The target is a peptidase M15B domain-containing protein from Gammaproteobacteria.

Target sequence: MTTDTQQPRFADPALLAELGIPPEYGTDPSLATYAEATDLAEVGENIVGRMQLLTPATADAWQAMHTAAKGEEIELLIVSGFRSIDYQADLIRSKLDSGQFIEDILKVNVAPGYSQHHTGDAVDIATPGYKPLLEEFEESPAFGWLHENAVQYGFMMSYPRNNPEGIAYEPWHWYRNSI

Starting binder sequence: QDALLDRFRERFRGKASEEEYARLAELVESYEREGPEALRPLYSSDFLPDDPDSRAVLEAFRDFLEEYFFR

Computed backbone of the complex, before any changes:
């Protein structure tokens, strides 16, 4: 019997163990797990020309925010929207293969199943003139615009300096909380 | 050191035609100078020839850039 309802995927301890992620990683009460979205809409190509996906409601909010920013001469570029659990695992695997140690990787990347990008409600944002996924984004007019306006579209910065999850400052990472 | 251009050269040595390699190297250099707007040519359907080998090179290049972005 097949079902039409997709089952959301979650953090998988066996996958984490395969990557060498310490078993105590998932016991930190300040870290949250995020289930994989099962309903996604296309929102456009990212900065390397790959189609990006968001949940339908977040896709609509993103498009409205993008249009409003563009009307004020602020260009918002997508680096990353939805990421599957397997994509996050492959990202970590690639870094391990390049010789990085898992403890260093986890300082700047969450484990598979722990990324807000799994929800389809998070966007990594870039702007012309500033390198992607670096703190210099905070110096951009785009960051200033987002800081003042993103909340009107439901987006908030998840990882300000000294965030409770202990994740590095990410001025590029904006998350739409449906509530 | 781990300059993006040096990493590109190591990864793509012998993987593309001489012309394709030069065009990709130029994008890497422009990205290093100007940031993400330099990558706009990757959106064009005619940036590289539309054959299986060139499409594979282009996809490998997109992978290369994203691996770099997600340090």

All structures and binding effects here are computed predictions, and none has been measured.

## Step 1

Problem: Binder Glu37 touches target Pro128 and hydrogen-bonds to the Gly129 backbone. Binder Asp63 forms a salt bridge with target Arg50, while binder Phe69 rests on target Ile47, Val48 and Pro132. What does Glu37→Gln + Asp63→Ala + Phe69→Tyr do?

Solution: The modelled interaction gets much weaker, with no reliable placement of the binder. Losing a salt bridge or bringing a hydroxyl into a nonpolar patch could each contribute. The start remains the running best.

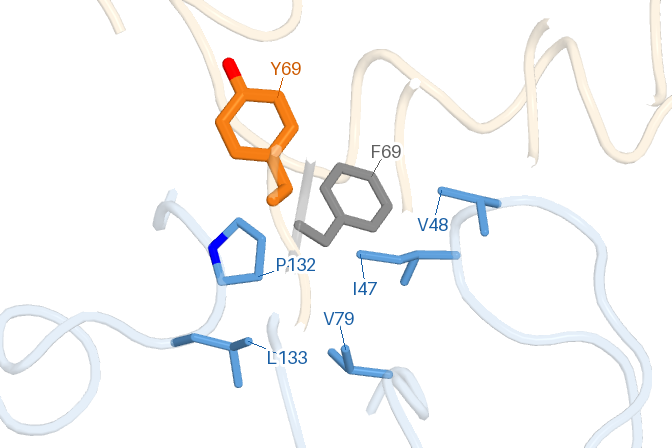
Phe69→Tyr near target Ile47, Val48 and Pro132, with the old side chain gray, the new one orange and target residues blue. These views use one predicted model apiece and draw its polar contacts as dashes; the text counts only contacts that most of the models share.

## Step 2

Problem: Binder loop residue Gly35 grazes target Lys131. The binder's terminal Arg71 lies against target Leu134 and hydrogen-bonds through its backbone to target Lys95. How does Gly35→Gln + Arg71→Leu fare?

Solution: A large loss is predicted, and the pose becomes uncertain. The loop may need glycine's backbone freedom, but the contacts do not settle the cause.

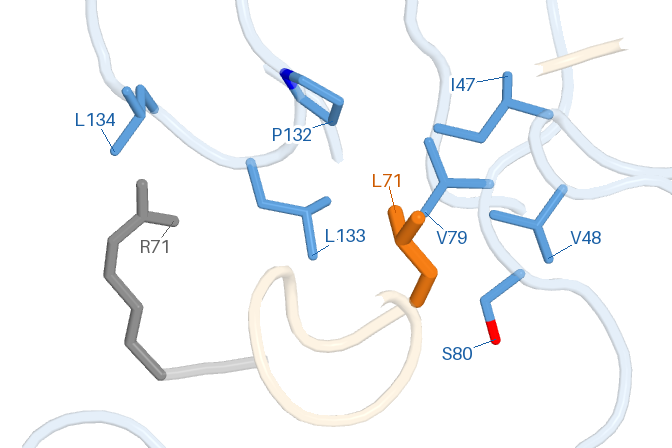
Arg71→Leu, overlaid on the earlier pose, near target Pro132, Leu133 and Leu134.

## Step 3

Problem: Binder Ala3, in helix 1, has no lasting target contact, and Glu34, in helix 2, only brushes target Gly129. What follows from Ala3→Glu + Glu34→Gly?

Solution: This variant is expected to be a stronger binder and becomes the running best. Glu3 stays off the interface, while the Gly34 backbone hydrogen-bonds to target Lys131, perhaps because glycine lets the helix end adjust. Binder Phe70 also reaches target Tyr87, though binder Phe69 loses target Val48. Neither substitution is tested alone.

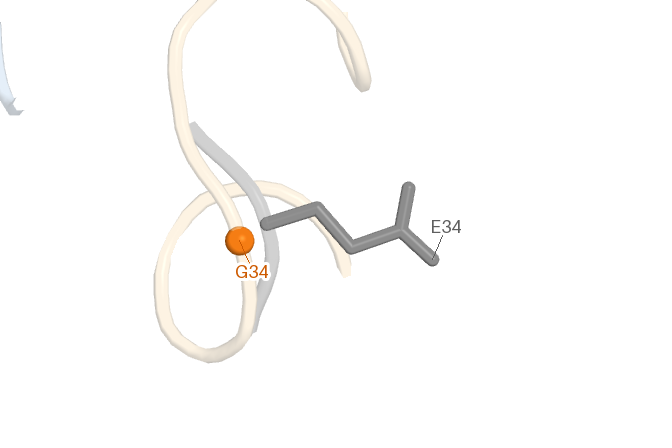
Glu34→Gly, with no target residue near enough to draw.

## Step 4

Problem: In binder helix 4, Glu59 holds target Arg50 by a salt bridge and a backbone hydrogen bond. Binder Arg62 lies across target Val48 and Arg50, hydrogen-bonding to the Val48 backbone. What is the effect of Glu59→Leu + Arg62→Gln?

Solution: The pair is predicted to weaken binding greatly, leaving no dependable pose. Leucine cannot pair with a charge, and glutamine may be too short to replace arginine.

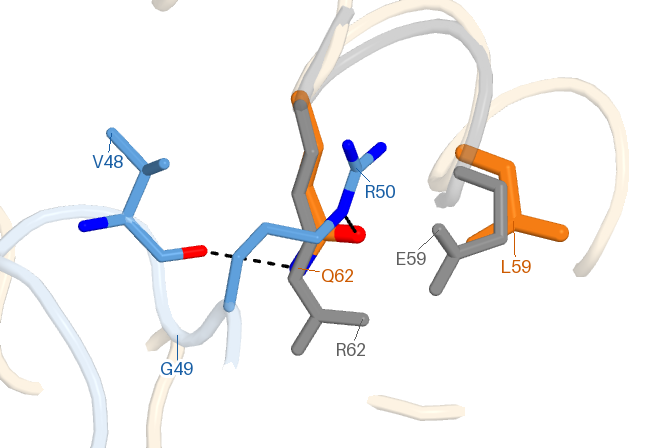
Glu59→Leu + Arg62→Gln beside target Val48, Gly49 and Arg50.

## Step 5

Problem: Binder Arg62 contacts target Val48 and Arg50, and binder Asp63 pairs with that same arginine. What happens with Arg62→Trp + Asp63→Tyr?

Solution: The result is a large predicted loss, without a well-defined complex. Aromatic rings can stack on arginine, but here they probably fail to make up for the original hydrogen bond and salt bridge.

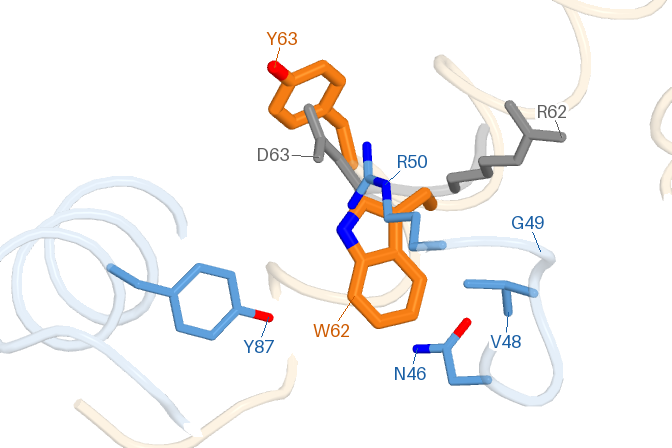
Arg62→Trp + Asp63→Tyr, overlaid on the earlier pose, near target Val48, Arg50 and Tyr87.

## Step 6

Problem: Binder Leu42, in helix 3, sits against target Val48, and binder Glu59 pairs with target Arg50. How does Leu42→Trp + Glu59→Gln compare with the running best?

Solution: It is expected to be a far weaker binder, and its position on the target is unresolved. Tryptophan may crowd the space around Val48, while glutamine also removes a charge.

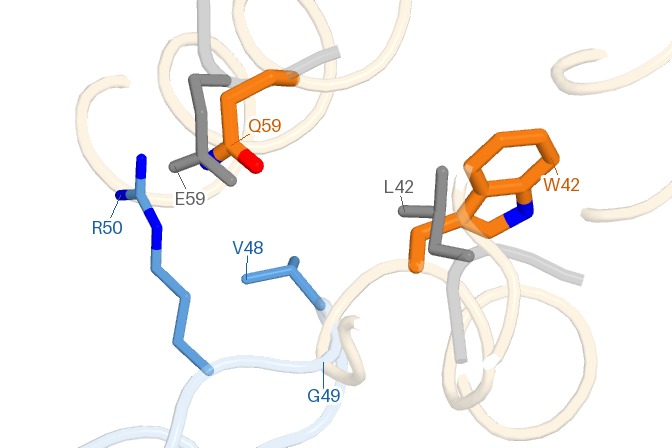
Leu42→Trp + Glu59→Gln, overlaid on the earlier pose, near target Val48, Gly49 and Arg50.

## Step 7

Problem: Binder Gly35 lies at the edge of target Lys131, binder Arg62 contacts target Val48 and Arg50, and binder Asp63 bridges to Arg50. What does Gly35→Glu + Arg62→Phe + Asp63→Ala do?

Solution: Again the modelled interaction gets much weaker and no trustworthy pose emerges. Neither phenylalanine nor alanine can supply the old polar contacts, and a stiffer loop could add to the cost.

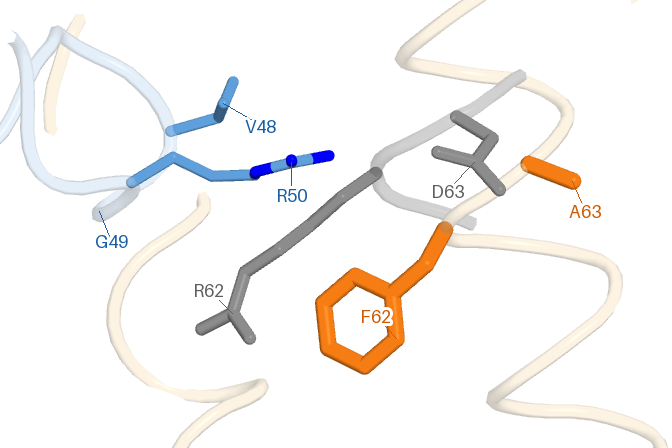
Arg62→Phe + Asp63→Ala beside target Val48, Gly49 and Arg50.

## Step 8

Problem: Binder Tyr43 hydrogen-bonds to the target Asn46 backbone and touches Ile47 and Gly49. Binder Phe70 nestles among target Val79, Ser80, Arg83, Tyr87, Leu91 and Leu133, its backbone bonding to Lys95 and Asn109. What comes of Tyr43→Arg + Phe70→Tyr?

Solution: A gain is predicted, making this the running best. Tyr70 keeps most of the ring's packing and adds hydrogen bonds to target Ser80 and Asp124, although the Tyr87 and Asn109 contacts go. Arg43 trades the old contacts for one with the oppositely charged target Glu45, and binder Gly34 loses its hydrogen bond. A hydroxyl meeting polar partners in the pocket is a plausible explanation, but either substitution may contribute.

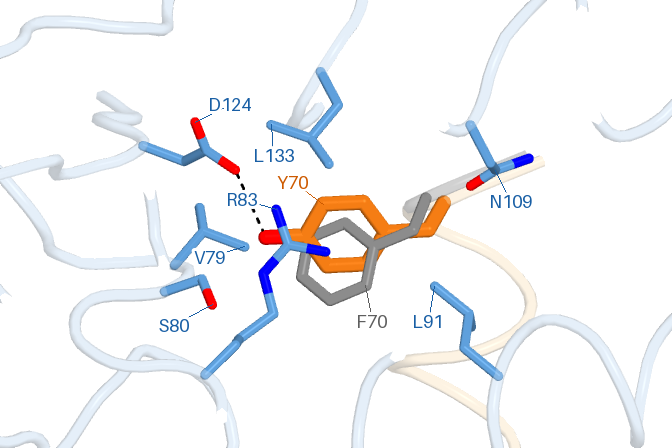
Phe70→Tyr among target Val79, Ser80, Arg83, Leu91, Asp124 and Leu133.

## Step 9

Problem: Binder Tyr31, in helix 2, leans on target Lys131 and Pro132, and binder Glu59 forms a salt bridge with target Arg50. What is the outcome of Tyr31→Phe + Glu59→Gln?

Solution: Predicted binding is essentially unchanged, so the running best stays. Phe31 retains only Pro132, and Gln59 still hydrogen-bonds to Arg50. The ring and a polar partner seem sufficient. This casts suspicion on Leu42→Trp in step 6, although the background differs.

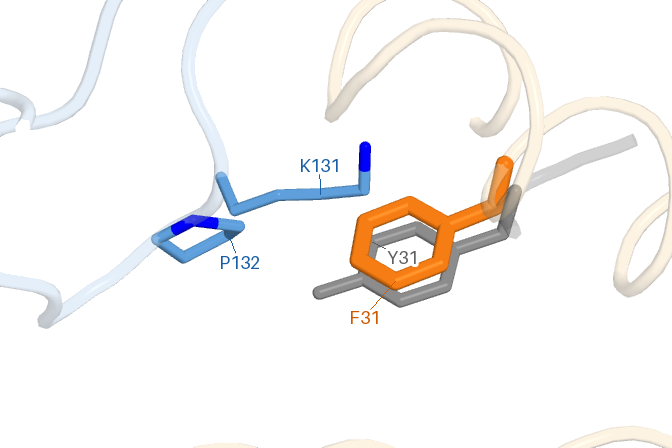
Tyr31→Phe beside target Lys131 and Pro132.

## Step 10

Problem: Binder Glu59 pairs with target Arg50, and binder Phe69 now covers target Ile47, Val48, Pro132 and Leu133. How does Glu59→Arg + Phe69→Val fare?

Solution: The modelled interaction gets weaker. Arg59 hardly meets Arg50, and Val69 reaches only Pro132. Binder Glu66 also loses target Asn46 and Val48. Charge repulsion and an underfilled nonpolar patch are both plausible causes.

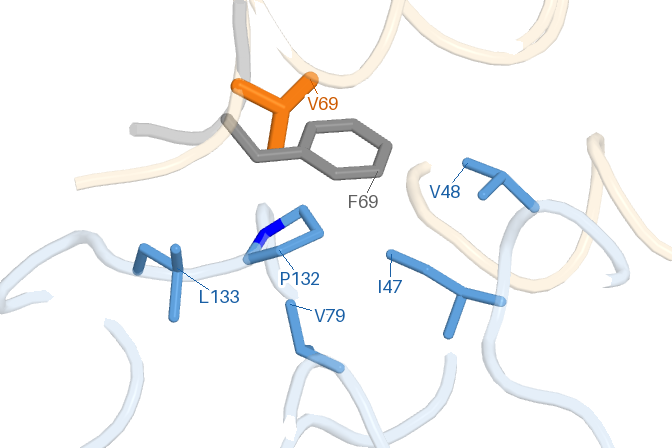
Phe69→Val near target Ile47, Val48, Pro132 and Leu133.

## Step 11

Problem: Binder Glu32 makes a backbone hydrogen bond with target Lys131. Binder Glu37 touches target Pro128 and bonds to the Gly129 backbone. What does Glu32→Asp + Glu37→Gly do?

Solution: It is predicted to weaken binding greatly. Asp32 forms a salt bridge with Lys131 in place of the backbone bond, but Gly37 holds nothing, and binder Tyr31 slips off Lys131. The new charge pair apparently cannot offset a looser grip on this target loop.

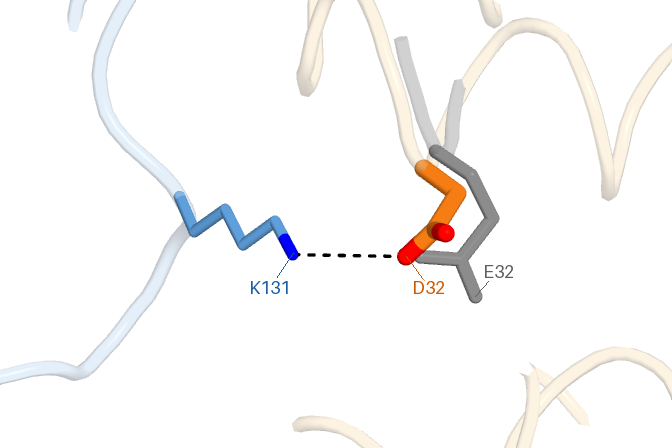
Glu32→Asp beside target Lys131.

## Step 12

Problem: Binder Pro36, in helix 3, fits against target Ile47, Leu77, Tyr130 and Pro132. Binder Tyr70 fills its pocket, hydrogen-bonding to target Ser80 and Asp124. What follows from Pro36→Trp + Tyr70→Asn?

Solution: The variant is expected to be a much weaker binder. Trp36 keeps Ile47 and Leu77 but exchanges Tyr130 and Pro132 for target Thr127 and Pro128. Asn70 hydrogen-bonds to target Arg83, yet loses Val79, Ser80, Asp124 and Leu133. An emptier pocket and extra bulk at position 36 may both matter.

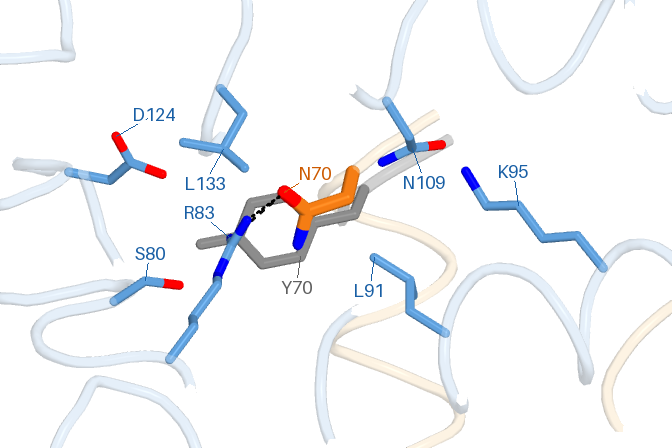
Tyr70→Asn near target Ser80, Arg83, Leu91 and Asp124.

## Step 13

Problem: Binder Tyr31 rests on target Lys131 and Pro132, binder Arg43 on target Glu45, and binder Asp63 pairs with target Arg50. What happens with Tyr31→Ser + Arg43→Lys + Asp63→Ser?

Solution: There is a predicted loss. Ser31 makes no stable contact, Lys43 moves to target Ile47, and Ser63 offers Arg50 just a hydrogen bond. Since phenylalanine is tolerated at position 31 in step 9, the missing ring may matter, though its share is unknown.

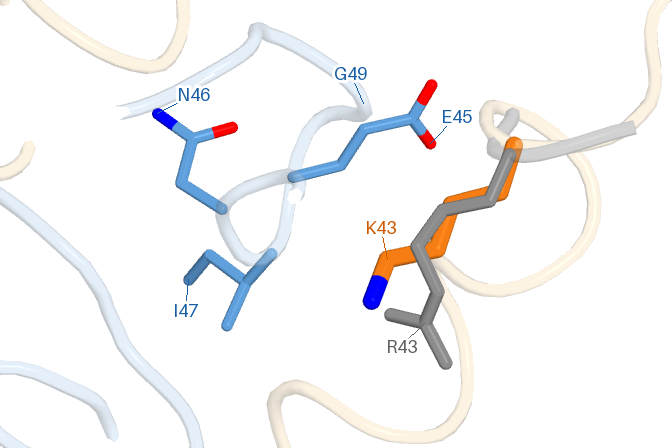
Arg43→Lys near target Glu45, Asn46, Ile47 and Gly49.

## Step 14

Problem: Binder Glu32 has a backbone bond with target Lys131, binder Phe69 covers the patch around target Ile47 and Pro132, and binder Tyr70 occupies the pocket by target Ser80. What is the effect of Glu32→Arg + Phe69→Arg + Tyr70→Gln?

Solution: The modelled interaction gets far weaker, with no credible docking position. Both rings disappear, and the new positive charges probably suit neither Lys131 nor the nonpolar patch.

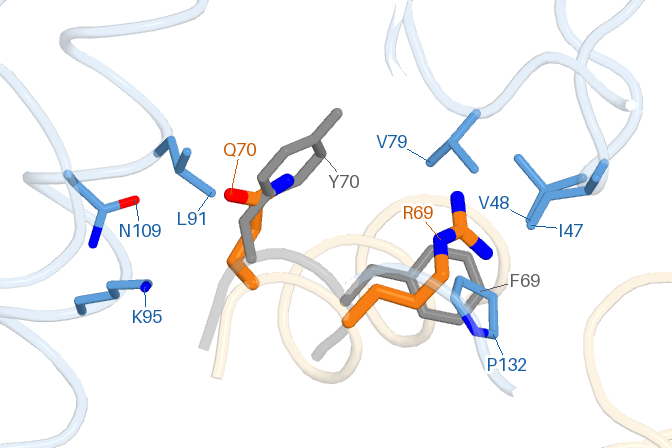
Phe69→Arg + Tyr70→Gln, overlaid on the earlier pose, near target Ile47, Val48, Leu91 and Pro132.

## Step 15

Problem: Binder Glu29 in helix 2, Ser45 in a loop and Ala60 in helix 4 all lack lasting target contacts. What does Glu29→Arg + Ser45→Pro + Ala60→Asp do?

Solution: The combination is predicted to strengthen binding and becomes the running best. The new residues also stay off the interface, while binder Gly34 regains its backbone bond to target Lys131. Direct contacts do not explain the gain, which might reflect changes in the binder's shape or charge distribution.

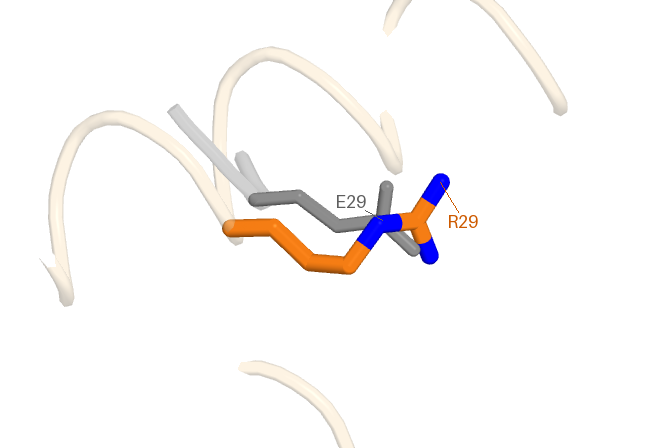
Glu29→Arg, with no target residue near enough to draw.

## What the predictions favor

The best design overall carries the substitutions from steps 3, 8 and 15. It has a confidently modelled interface and is expected to be a much stronger binder than the start.

Final binder sequence: QDELLDRFRERFRGKASEEEYARLAELVRSYERGGPEALRPLRSPDFLPDDPDSRAVLEDFRDFLEEYFYR

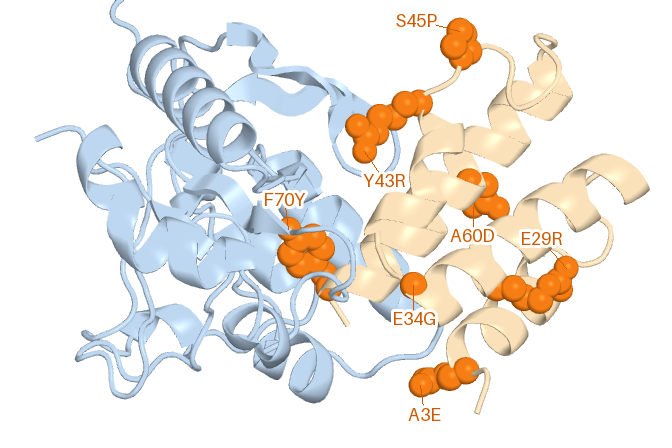
The final complex, with the target pale blue, the binder pale orange and side chains that differ from the start as orange spheres.

Because substitutions come in groups, preferences at single positions are inferences. The predictions favor neighboring aromatic rings on the binder: Phe69 over target Ile47, Val48, Pro132 and Leu133, and Tyr70 in the pocket offering hydrogen bonds from target Ser80, Arg83 and Asp124.

Around target Arg50, they favor acidic binder residues at 63 and 66, and glutamate or glutamine at 59. Binder Arg62 bonds to the target Val48 backbone, while binder Leu42 and Leu65 pack against its side chain. Binder Arg43 meets target Glu45.

Along the target loop from Pro128 to Pro132, they favor a ring at binder position 31, backbone hydrogen bonds from Glu32 and Gly34, a compact Pro36 and the reach of Glu37.

The changes to avoid are those that accompany predicted losses: replacing binder Gly35 or Arg62, putting tryptophan at 36 or 42, removing the rings at 31, 69 or 70, and facing target Arg50 with positive or nonpolar side chains at 59 or 63.